# Tuning a minibinder against a PE-PPE domain-containing protein

Target, a PE-PPE domain-containing protein: MQITKVIRCRGIGEDPTGHDTMLEGVTDLIPGIETVELPWSAQYGPVGRAGLTGDDYLHALQQGVALALAELDRGPAALFGYSGGAQLAHMTAAHGHHNLQGVGFIADPAMPKGIGPNYGVTGADPEPISVPKHWVWNPLDIICQCPADSPIRDVADFSESFSAQNFPGWTWDMLDDLRFGRWQVLGKYLFISPVDQWRRWGAAIAGATGYLNGTEHVAAYHGARQRELADWVKSL

Starting binder: GSSPEDDIDLLLALFRRLVSRFYEALASAASSGGNPEERNRKMKRAFFLFMFAMAFFLEGLARLLRRRRRR

Predicted starting complex, target first:
């Protein structure tokens, strides 16, 4: 079956009109494709277009999945997801919607083990996806290629439920975990050798640098990697 | 001096104050700068770096607390 429609799940903070987004750059390379820009908030607590009062990432994802399923109710389509939108696409595909024809990922925070040397920052629990699927990834992008022992996993764990509206609740949960000895969520590698601590934190600093300056999580995907995803969906 | 429970309560109070002060700093940074895209990028940087520093601090604190329990 030829793919004729793509639902775009944009990254955190990208333009909600779908212009100048990573995934517009992909779908522009597919002649005649119908596109729908998913109207999810693309919010991660204070990061995103809603600013400080924005929803935490987990609630934004839940709302995004509902919107994606509703769009799939309207007819057959492939999903494309970039960054946080890739995680949204993962979660949507897990529902097994009968109109879902394929799923393409760029910089997937939930990227499974076995594709690259590392895996997604949010964990390696691969969802069973029965439709054609394709990951586009940069080995230097800590979001989709996070080492198993990286403290950046703790950053993701702490931050994904953070919101200004739930600041007291979020603070209480952190304090409650620490008070009752539940800090094992904070890090699994407290008592490894000093050499291994220097290695893991040094790698985390390097990965954070490449993420925050836009090189490894944004710029590295422009051009050939966008063409890779476009070519993949055209080959279905 | 103090009991282990009092030390933990003090550290939790300091942690709560640290988080609050950094949140206020993040909010101040978010209300400055240029267009919405530039403010969002600055907010992402500030938020990520704060959470990264907190991960470092909390791992150190967790290590200290677990060593005290193990003697």

All structures and binding effects here are computed rather than measured.

## Step 1: L49F/M51V/E59V/L61F

Problem: Binder Leu49 touches target Leu212, Met51 nestles among target aromatics, Glu59 forms a salt bridge with target Arg200, and Leu61 has no lasting contact. What does L49F/M51V/E59V/L61F do?

Solution: It is predicted to impair binding severely and is dropped. No reliable bound structure emerges, so contacts cannot single out a cause.

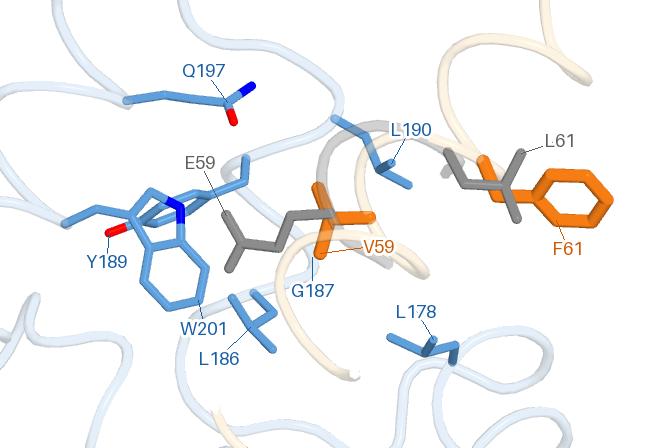
E59V and L61F near target Leu186 and Trp201, with old side chains gray, new ones orange and target residues blue. These views use one predicted model apiece and draw its polar contacts as dashes; some don't hold up in repeat predictions, and the text doesn't count them.

## Step 2: R16Q/A30G/R67Q/R69Q

Problem: Binder Arg67 grazes target Phe191, while Arg16, Ala30 and Arg69 lack steady target partners. Does R16Q/A30G/R67Q/R69Q matter?

Solution: Predicted binding is essentially unchanged, so the starting design stays. Gln16 meets target Leu175 and Gln67 rests on target Phe191, while binder Glu37 loses its salt bridge to target Arg49.

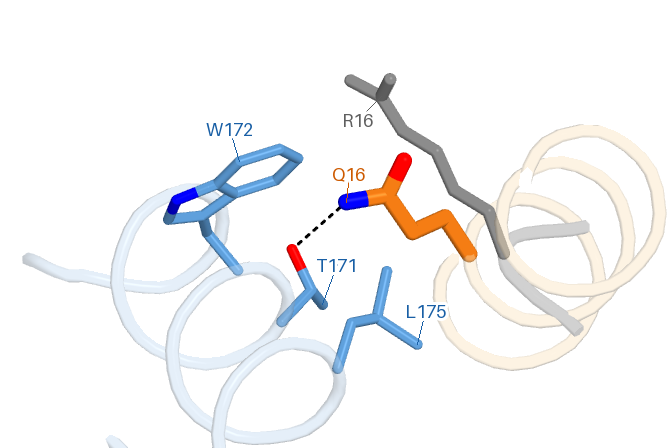
R16Q beside target Thr171, Trp172 and Leu175.

## Step 3: A55L/L65M

Problem: Binder Ala55 lies against target Phe158, and Leu65 makes no consistent contact. How does A55L/L65M fare?

Solution: The pair is computed to be unfavorable and is discarded. Leu55 trades Phe158 for target Pro151, Asp154 and Trp201, while Met65 stays unengaged. Leucine may be too long for position 55.

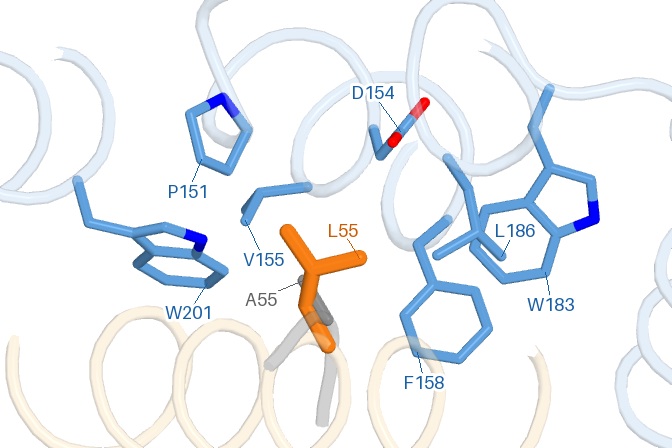
A55L among target Pro151, Asp154, Phe158 and Trp201.

## Step 4: Y23F/K44L/F52M/A55V

Problem: On the binder's first helix, Tyr23 brushes target Phe167. On its second, Lys44 touches target Val47 and Tyr211, Phe52 a patch around target Trp201, and Ala55 target Phe158. What follows from Y23F/K44L/F52M/A55V?

Solution: This variant is predicted to bind better and becomes the best design so far. Phe23 settles onto target Phe167, Leu44 adds target Leu212, and Met52 exchanges target Ile152 for Ala208. Val55 reaches target Asp154, Val155 and Trp201 while, unlike leucine, keeping Phe158. A closer hydrophobic fit seems likely, though no substitution earns individual credit.

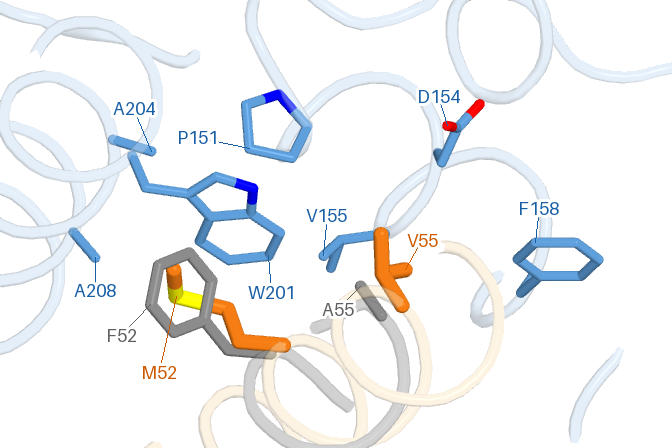
F52M and A55V near target Val155, Phe158 and Trp201.

## Step 5: E37D/L61I

Problem: Binder Glu37 and Leu61 only skim target Arg49 and Leu178, respectively. What comes of E37D/L61I?

Solution: The computed effect is neutral, and neither is kept. Asp37 forms a salt bridge with target Arg49, perhaps worth little where water competes for the charges.

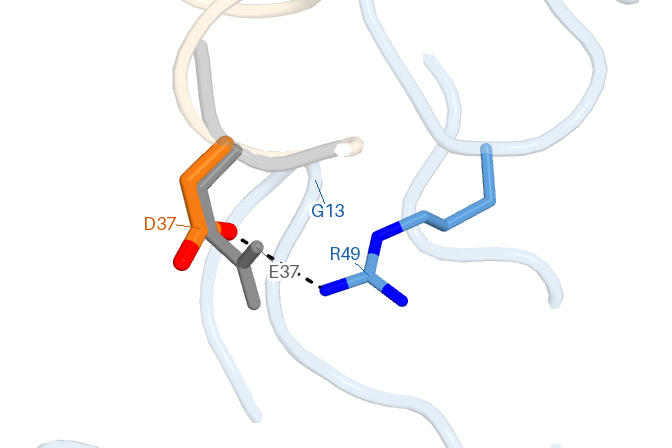
E37D beside target Gly13 and Arg49.

## Step 6: M51Y/E59M

Problem: Binder Met51 contacts target Val155, Ser159, Phe162 and Trp170. Binder Glu59, though near the target's negative Asp154, pairs with its Arg200 and hydrogen-bonds to its Trp201. How does M51Y/E59M compare?

Solution: It is predicted to bind far worse and is rejected. The binder shifts, Tyr51 hydrogen-bonds to target Asp154, and the first helix loses target Phe162 and Phe167. The rigid ring may fit poorly, and Met59 cannot replace glutamate's charge pairing.

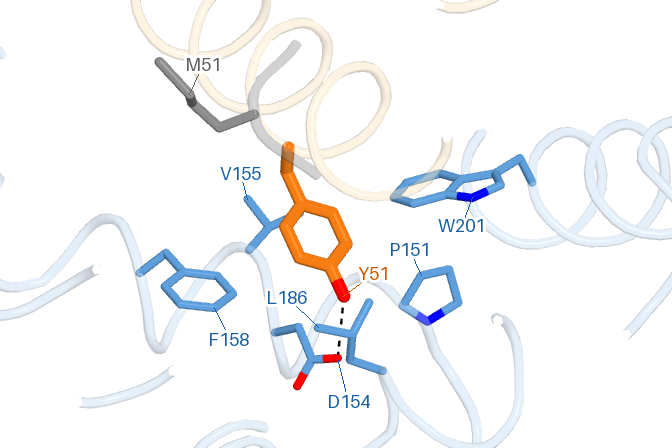
M51Y near target Asp154, Phe158 and Trp201, with the old binder overlaid on the new pose.

## Step 7: M43L/F47L

Problem: Binder Met43 touches Pro46 and Leu52 in a target loop, and binder Phe47 spans target Tyr44, Pro46, Val47, Ser159 and Phe162. What happens with M43L/F47L?

Solution: The substitutions are predicted to impair binding and are left behind. Both leucines miss target Pro46, and Leu47 retains only target Tyr44 and Phe162. They probably lack the reach to cover this loop.

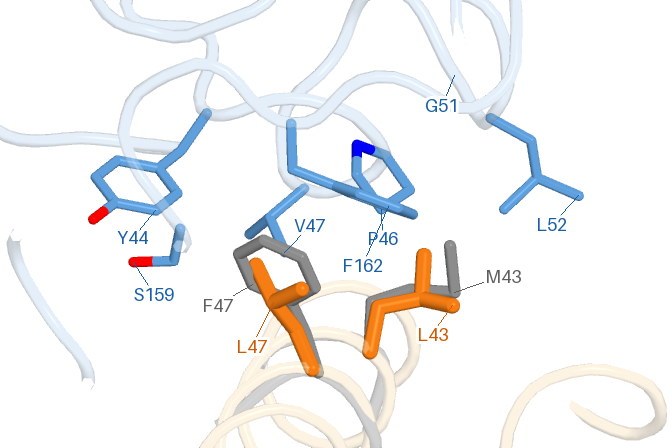
M43L and F47L near target Tyr44, Pro46, Leu52 and Phe162.

## Step 8: M51L/E59A

Problem: Binder Met51 reaches target Phe162 and Trp170, while Glu59 holds target Arg200 and Trp201. What about M51L/E59A?

Solution: This pair is computed to be unfavorable and is not adopted. The binder repositions, Leu51 keeps only target Val155 and Ser159, and Ala59 touches target Leu190. Lost aromatic packing, lost polar bonds or both could be responsible.

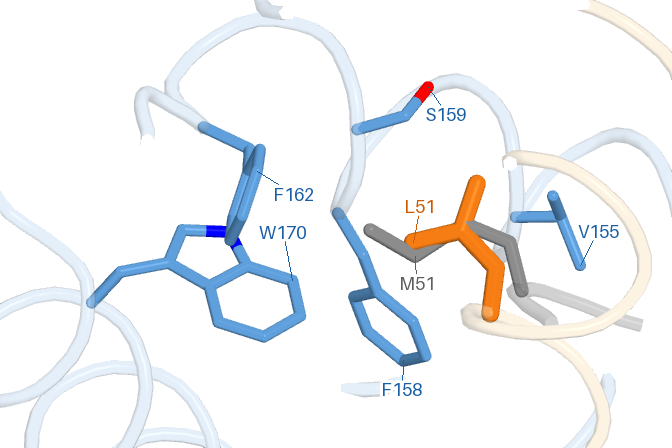
M51L among target Val155, Ser159, Phe162 and Trp170.

## Step 9: F22R/E59L

Problem: Binder Phe22 leans on target Phe162, and Glu59 bonds with target Arg200 and Trp201. Where does F22R/E59L lead?

Solution: The variant is predicted to bind worse and is set aside. Arg22 finds no stable partner, and Leu59 meets target Tyr189 instead. Giving up an aromatic contact and a salt bridge plausibly explains the decline.

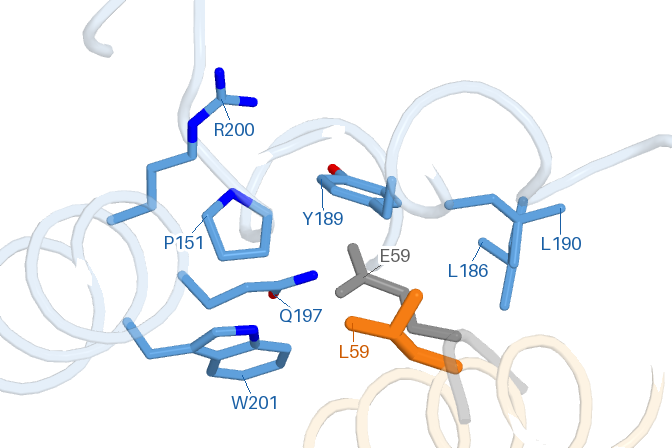
E59L near target Tyr189, Arg200 and Trp201.

## Step 10: R63K/R66E

Problem: Binder Arg63 hydrogen-bonds to the backbone of target Leu190 and, like binder Arg66, lies against target Phe191. Does R63K/R66E change anything?

Solution: Predicted binding holds about level, so the arginines stay. The hydrogen bond disappears, but both replacements still touch Phe191, suggesting that packing matters more than charge here.

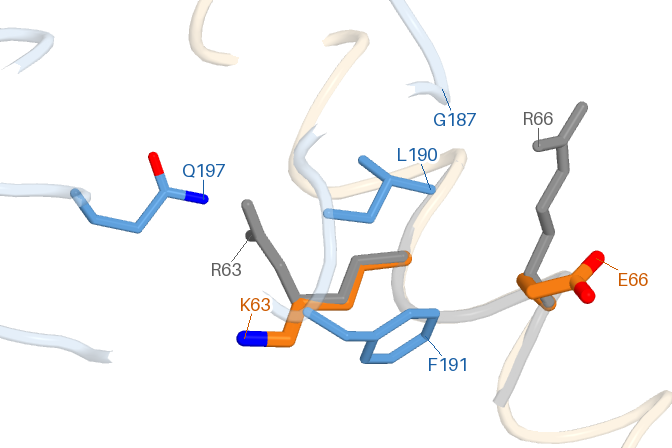
R63K and R66E beside target Leu190 and Phe191.

## Step 11: L44F/R67I

Problem: Binder Leu44 sits among target Val47, Tyr211 and Leu212, and Arg67 touches target Phe191. What is the effect of L44F/R67I?

Solution: It is predicted to impair binding and is dropped. Both positions keep their partners, but the first helix leaves target Phe162 and Phe167 and meets Pro194, Trp198 and Trp201. The bulkier ring might disturb the binder's seating, though local contacts do not show why.

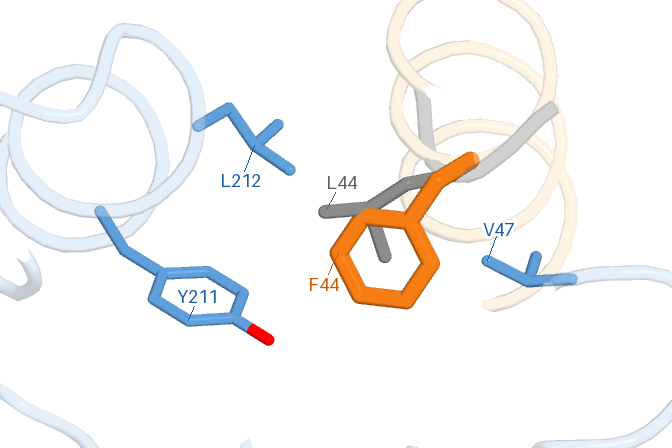
L44F among target Val47, Tyr211 and Leu212.

## Step 12: L26A/A62L

Problem: Binder Leu26 contacts target Pro46 and Leu52, while Ala62 touches target Leu190. How does L26A/A62L play out?

Solution: The exchange is computed to be favorable, giving a new best design so far. Ala26 hardly reaches the target, but Leu62 extends to target Leu178, Trp183, Leu186 and Leu190. Filling that hydrophobic patch may outweigh the trimming, although neither substitution is tested alone.

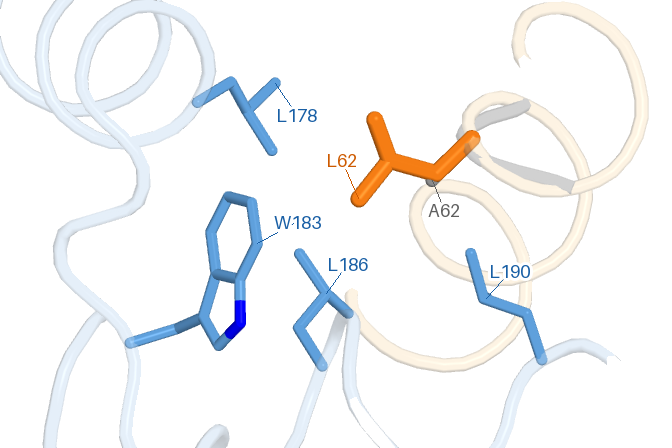
A62L among target Leu178, Trp183, Leu186 and Leu190.

## Step 13: F15M/L49M

Problem: Binder Phe15 rests on target Met174, and Leu49 on target Leu212. What does F15M/L49M bring?

Solution: Computed binding scarcely moves, and the pair is not retained. Met15 disengages and Met49 only grazes its partner, so these contacts appear dispensable.

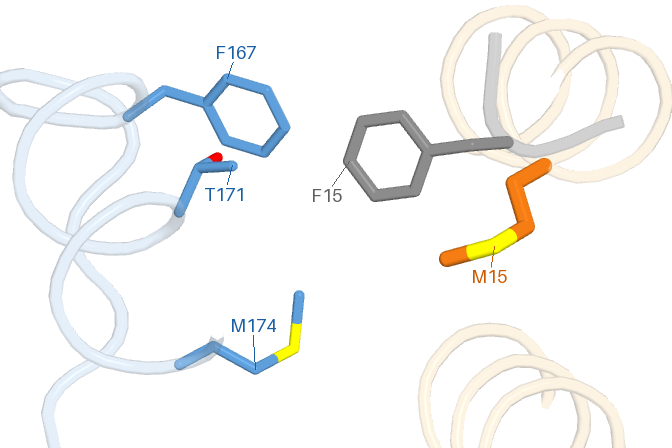
F15M near target Phe167, Thr171 and Met174.

## Step 14: L18I/A30E

Problem: Neither Leu18 nor Ala30 on the binder's first helix consistently touches the target. Does L18I/A30E make a difference?

Solution: It is predicted to improve binding, and both substitutions join the best design so far. Ile18 remains unengaged, while Glu30 lies against target Leu52 and hydrogen-bonds to its backbone. Binder Phe22 also gains target Pro46 and Leu52. A firmer hold on this loop is plausible, though Ile18 could help indirectly.

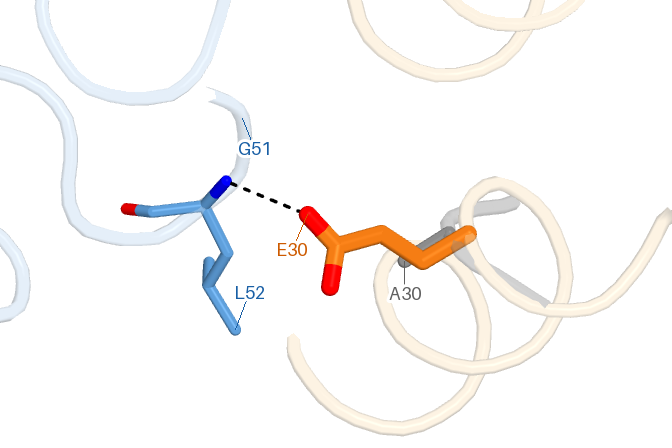
A30E beside target Gly51 and Leu52.

## Step 15: F23D/R63M

Problem: Binder Phe23 contacts target Leu52 and Phe167, and Arg63 bonds to the backbone of target Leu190. What results from F23D/R63M?

Solution: The design is predicted to bind worse and is discarded. Asp23 loses both partners, and neighboring first-helix contacts lapse. Met63 keeps only target Phe191. Since step 10 tolerates losing that hydrogen bond, a charge facing hydrophobic residues is the likelier cause.

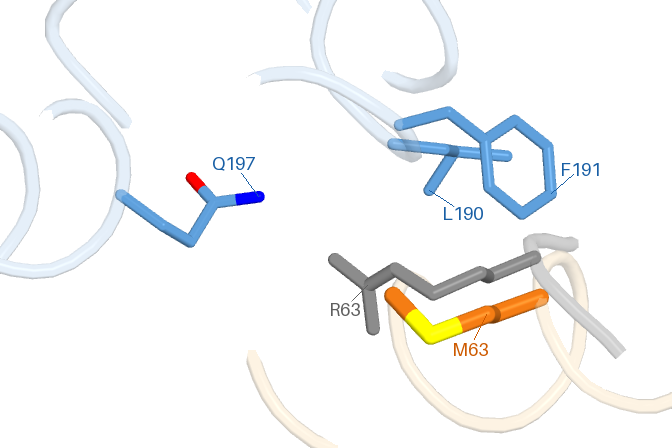
R63M near target Leu190, Phe191 and Gln197.

## What this target wants

The best design overall comes from step 14, combines L18I/Y23F/L26A/A30E/K44L/F52M/A55V/A62L, and is predicted to bind far better than the start.

Final binder: GSSPEDDIDLLLALFRRIVSRFFEAAASAESSGGNPEERNRKMLRAFFLFMMAMVFFLEGLLRLLRRRRRR

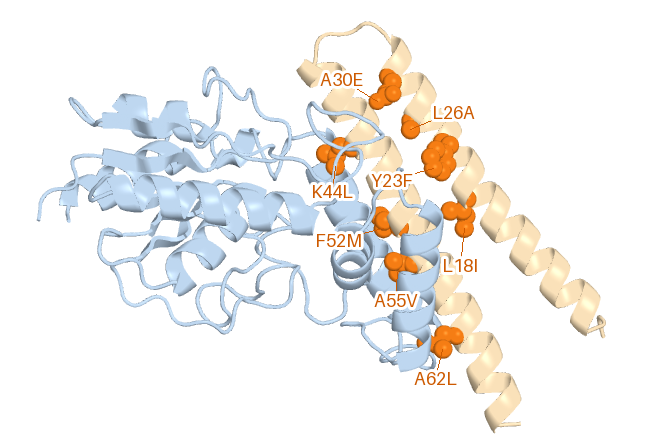
The final complex, with the target pale blue, the binder pale orange and side chains that differ from the start as orange spheres.

The predictions favor a broad hydrophobic face on the binder's second helix, with side chains sized to fit. Binder Met43 and aromatic Phe47 cover the target's Pro46 loop, Leu44 and Phe48 meet target Tyr211 and Leu212, and flexible Met51 and Met52 join compact Val55 around target Val155. Further along, binder Leu58 and Leu62 cover target Leu186, while acidic Glu59 engages target Arg200 and Trp201.

On the first helix, they favor aromatic Phe22 and Phe23 against target Leu52, Phe162 and Phe167, with binder Glu30 hydrogen-bonding to the target loop.

They disfavor charges at binder positions 22 and 23, leucines at 43 and 47, extra bulk at 44 or 55, and replacing Met51 or Glu59. Each warning rests on combined substitutions, so blame for any single position remains an inference.